# Mutations at the interface of a minibinder and a Marivirga DUF6438 protein

The target was a DUF6438 domain-containing protein from Marivirga: MIKNFRLLLIILLLVSCKQQQRLSANASEQDNELLFSMSSSSCMGPCPVYEIALYADSTLVFKGEENTKLQGLNQKKLSAGEFDAFMGLIKMVKWNELNPRYVSDMSDLPSQEYYYNFEGNNIAVYKYGLEPKSLAELNRAILPFVYHDIFGMQKE

The starting design was an 86-residue minibinder: DEEELRRLMREFLREFERVFFRLHGREGRREILELRRRFYEQEDPYLYEYDFYEVYRRFRGYGRELIDVQRYYYRRYMSLEYRYYF

The binder's third helix lay against target residues L130 to R140 and reached the target loop around D105. Its fourth helix led to the terminal F86, which sat in a largely hydrophobic pocket formed by target P48, Y50, F62, T68, L143 and Y147.

All structures and binding effects described here were computed, and none has been tested experimentally. Each design was made from the best one so far, called the baseline, and compared with it.

## The third and fourth helices

The first design combined L47E, Y56D, Q70P and Y82K, and was predicted to bind worse. Binder L47 had rested against target A136, E137 and R140, binder Y56 against target S104, M106 and L130, and binder Y82 against target C47 and P48. Charges may suit these packing positions poorly, and proline could have disrupted the fourth helix, but no reliable complex emerged and the effects could not be separated.

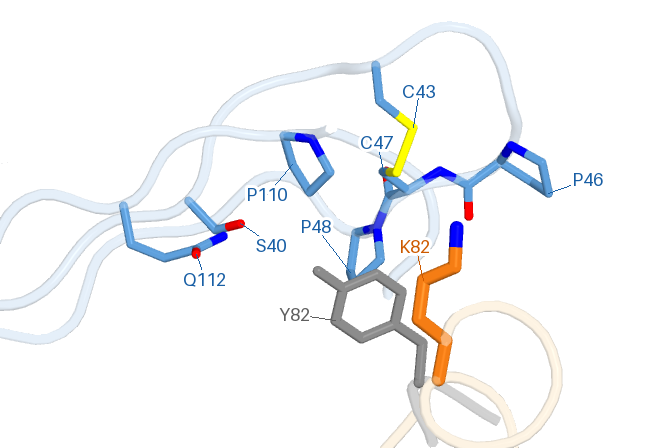
Y82K beside target C47 and P48, with the old side chain in gray, the new one in orange and target residues in blue. Only one of the repeated predictions is pictured each time, with dashes for its possible hydrogen bonds; only those that persist from model to model count as bonds in the text.

Y50L, I67L, Y74M and F86D together were predicted to be very harmful, leaving the binder's placement uncertain. The lost tyrosines had contacted target P132, K133 and L109. Replacing the pocket's phenylalanine with aspartate, which is costly to bury, was a plausible cause, although this design did not isolate it.

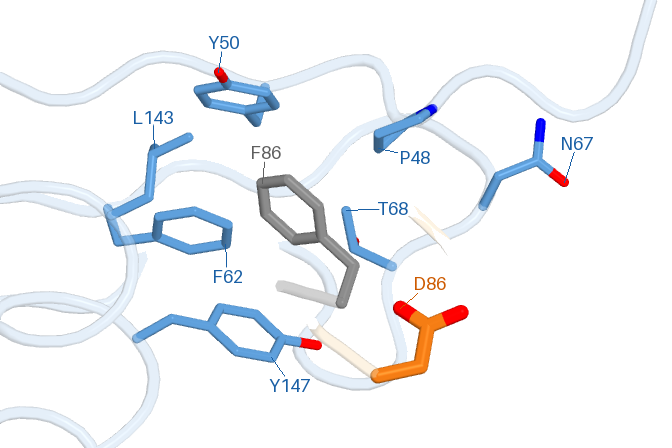
F86D, overlaid on the earlier pose, among target P48, Y50, F62, L143 and Y147.

Y46F, early in the third helix, was predicted to be helpful and entered the baseline. Both rings lay against target R140, so the hydroxyl appeared dispensable. Farther away, binder R71 gained a salt bridge with target D108, and binder R75 a hydrogen bond to its backbone. These may have contributed, although their link to the mutation was unclear.

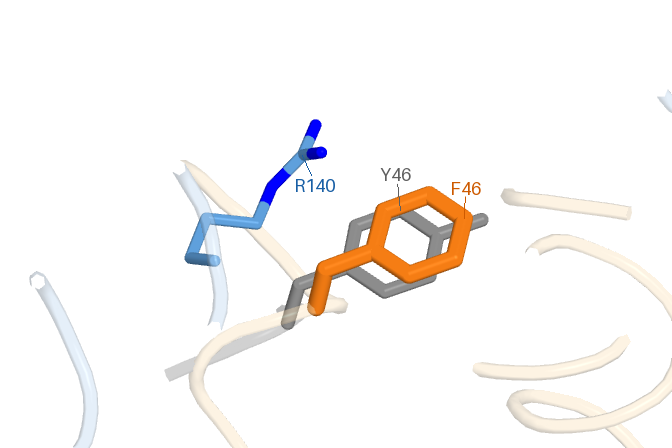
Y46F next to target R140.

A design carrying L47F, R71H, Y82F and Y85H was predicted to bind far worse, and could not be placed reliably. Histidine, shorter and mostly neutral, would struggle to reproduce the salt bridge from binder R71 to target D108. It also offers less nonpolar surface than binder Y85 had presented to target L143 and P144. Either change might have mattered, as might the new phenylalanines.

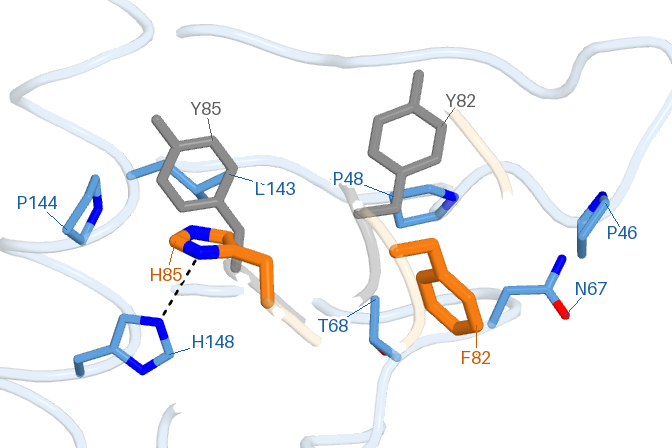
Y85H and Y82F near target P48, L143, P144 and H148.

## The binder scaffold and the edge of the site

F20A, in the first helix, was predicted to be harmful. Neither side chain consistently touched the target. Elsewhere, binder L47, Y53 and Y56 lost packing against target R140, E131 and S104, respectively, although binder Y50 gained hydrogen bonds to the target backbone. The large ring may have supported the fold that positioned the third helix.

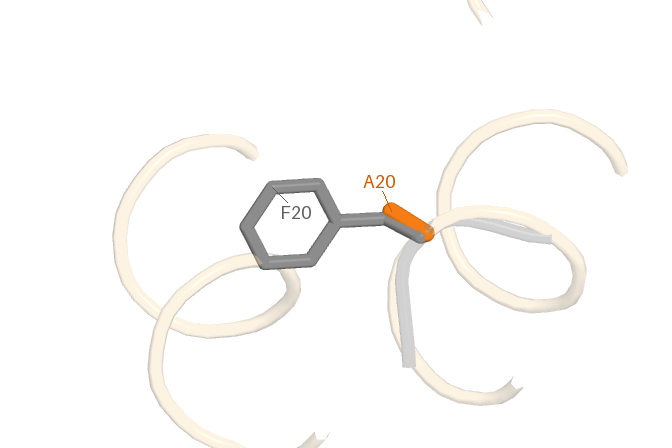
F20A, with the old binder overlaid on the new pose and no target residue close enough to draw.

With R83G, the binder was predicted to bind far worse and had no dependable pose. The arginine had only grazed target E156, so its contacts did not explain the result. Glycine favors flexibility and may have frayed the end of the fourth helix, just before binder F86.

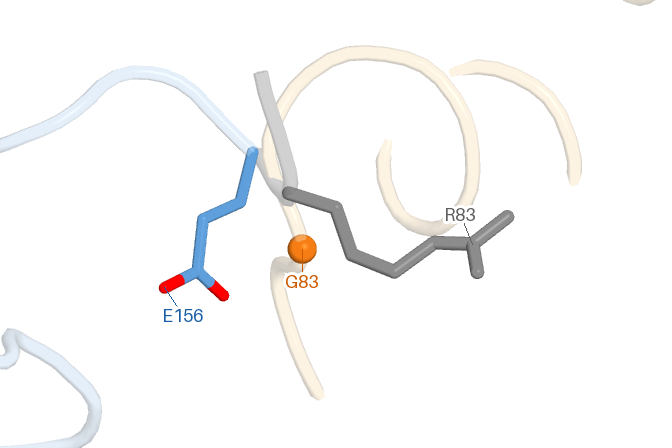
R83G, overlaid on the earlier pose, near target E156.

## The target surface from K127 to R140

F46E was predicted to be strongly harmful. Although glutamate could in principle pair with target R140, no well-defined complex formed in the model. Since tyrosine and phenylalanine had both packed against that arginine, the position seemed to need a broad, flat surface more than an opposite charge.

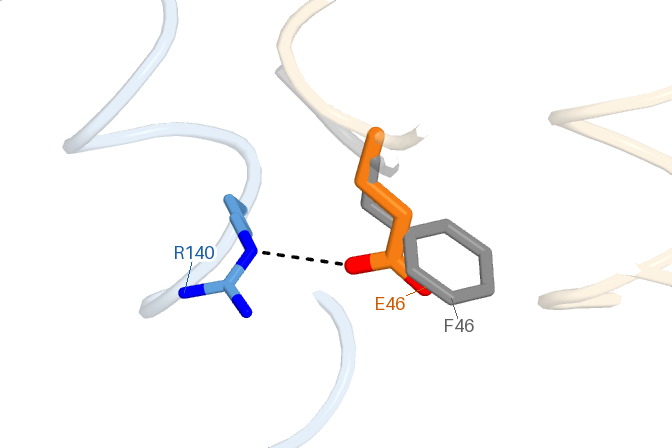
F46E beside target R140.

The Y53K design was predicted to bind far better and became the baseline. The tyrosine, midway along the third helix, had lain across target G129, L130 and E131. Lysine kept the packing against G129 and E131 and added a salt bridge to the latter, which apparently outweighed the nearby positive charge of target K127. Binder Y50 and Y74 also gained contacts with target E131 and M106, respectively, while binder Y56 and R75 lost some of theirs.

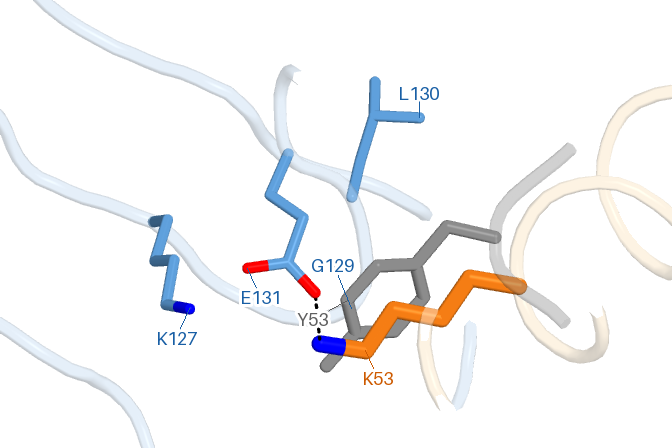
Y53K among target K127, G129, L130 and E131.

## The terminal pocket and the helical contacts

The combination of L47I, Y56N, Y84W and F86W was predicted to be very harmful and gave no trustworthy pose. Tryptophan may have been too large for the pocket, and asparagine too short to replace binder Y56 against target D105 and M106. Binder L47 and Y84 had also made contacts, so the cause remained unresolved.

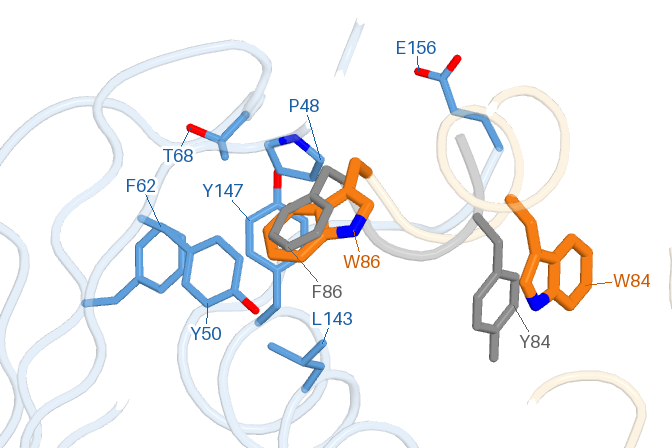
F86W and Y84W with target P48, F62, L143, Y147 and E156.

M78L, in the fourth helix, was predicted to make binding far worse. Methionine had lightly brushed target L109 and P110, and leucine packed against P110, so the contacts offered no clear explanation. A branched side chain may have fitted less easily than flexible methionine.

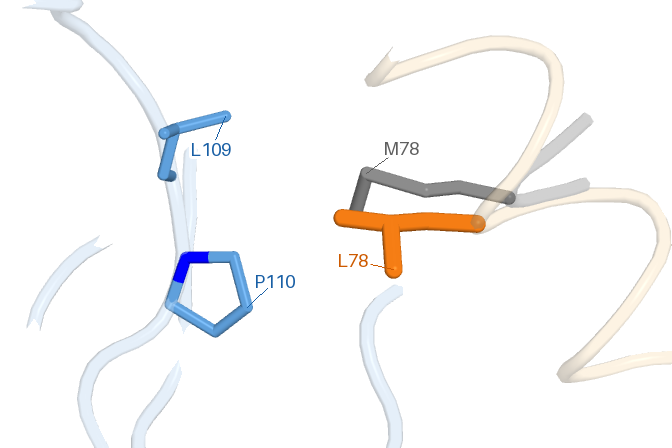
M78L beside target L109 and P110.

F86M was predicted to be highly harmful. Methionine still reached target Y50, F62, L143 and Y147, but lost packing against target P48 and T68, and its backbone no longer hydrogen-bonded to target K69 and Y147. The pose shifted, and binder L47 and Y50 lost some packing. The rigid ring therefore seemed to help position the whole binder.

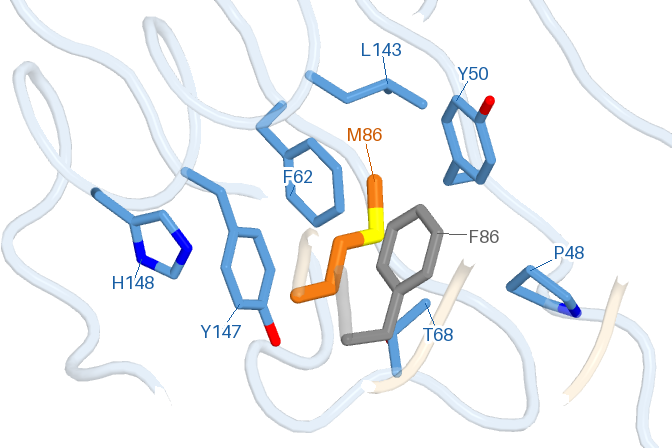
F86M among target P48, Y50, F62, T68, L143 and Y147.

The design with Q42H, L47Y, K53A and Y56S was predicted to bind much worse, and its position on the target was unresolved. Alanine could not keep the salt bridge to target E131, serine offered little to cover target M106, and tyrosine may have crowded target A136 and E137. No single mutation could be blamed.

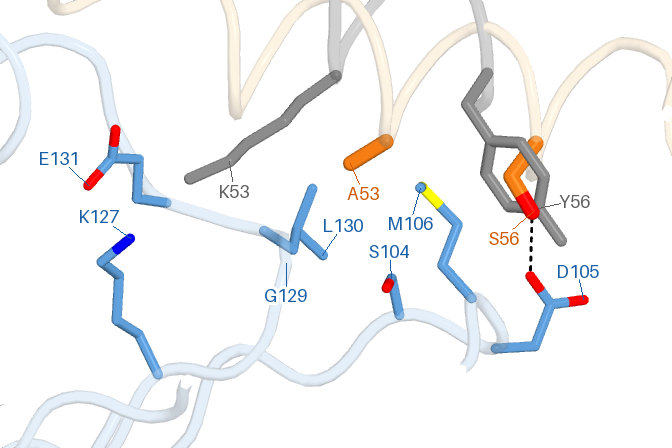
K53A and Y56S near target D105, M106, G129 and E131.

F86Y was predicted to be very harmful. Of the original pocket contacts, tyrosine retained only target P48 and L143, and neighboring binder Y84 and Y85 also lost packing. The pocket probably could not accommodate the added polar hydroxyl.

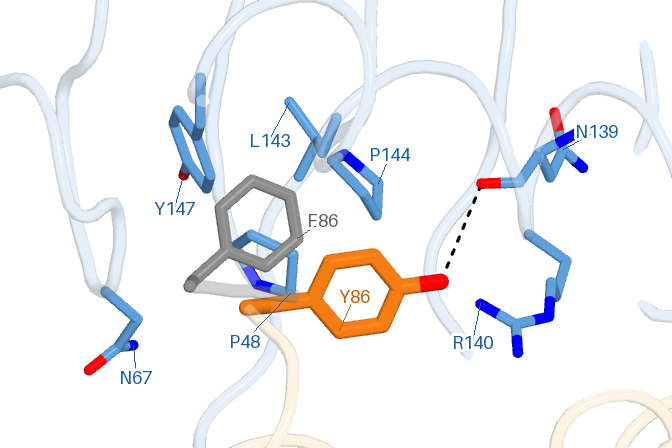
F86Y near target P48, N67, L143 and Y147.

The F86L design was predicted to bind far worse. Leucine preserved the backbone hydrogen bonds and much of the packing, but no longer contacted target T68 or L143, and binder Y84 lost its contact with target K155. As with methionine, hydrophobicity without the ring's shape appeared insufficient.

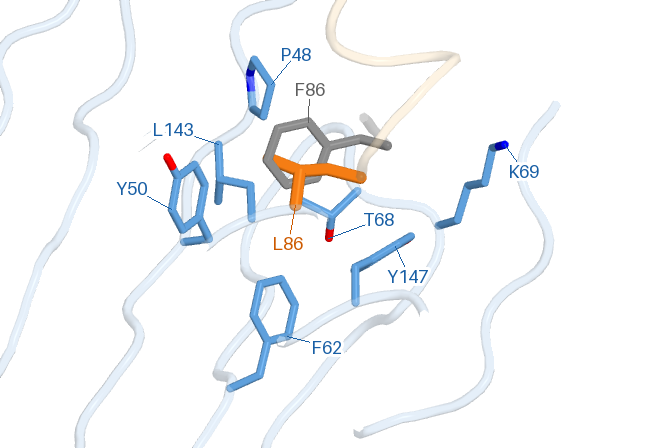
F86L among target P48, Y50, F62, K69 and Y147.

## Target K133 and the loop around M106

With Q42E, R57E, R60K and Y74L, the binder was predicted to bind better, and all four mutations were kept. Binder E42 formed a salt bridge with target K133, which glutamine had scarcely reached. Binder E57 hydrogen-bonded to target S104 and packed against target L130, despite lying near the like charge of target D105. Binder K60 preserved the salt bridge to D105 and added packing, while binder L74 kept contact with target M106 but not L109. The new polar interactions may have driven the gain, but none was tested alone.

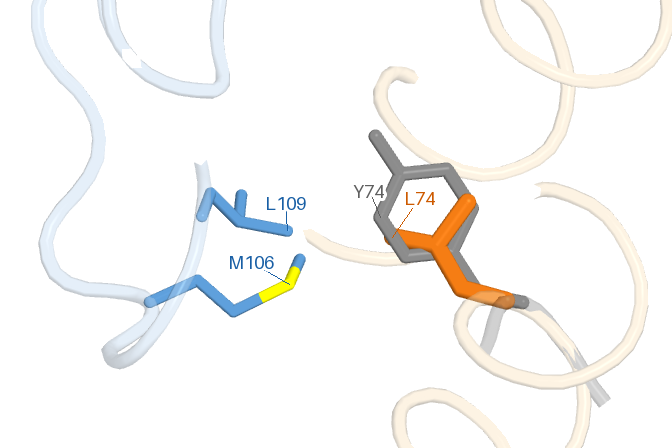
Y74L beside target M106 and L109.

## The interface as a whole

The best design carried Q42E, Y46F, Y53K, R57E, R60K and Y74L, and was predicted to bind far better than the start, with a confidently modeled interface.

Its sequence was: DEEELRRLMREFLREFERVFFRLHGREGRREILELRRRFYEEEDPFLYEYDFKEVYERFKGYGRELIDVQRYYLRRYMSLEYRYYF

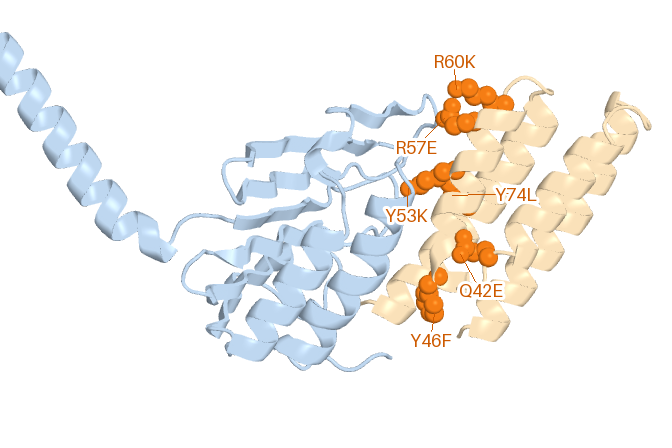
The final complex, with the target in pale blue, the binder in pale orange and side chains that differ from the start as orange spheres.

The predictions favored phenylalanine at binder position 86 to fill the hydrophobic pocket, phenylalanine at 46 against target R140, and lysine at 53 to pair with target E131. Binder L47, Y50, Y56, Y82 and Y85 supplied further packing, while binder E42, K60 and R71 complemented the charges of target K133, D105 and D108, although these positions were only mutated in groups. The predictions disfavored aliphatic or hydroxyl-bearing replacements for binder F86, glutamate at 46 and leucine at 78. They also favored retaining binder F20 and R83, which made little or no target contact but may have supported the fold.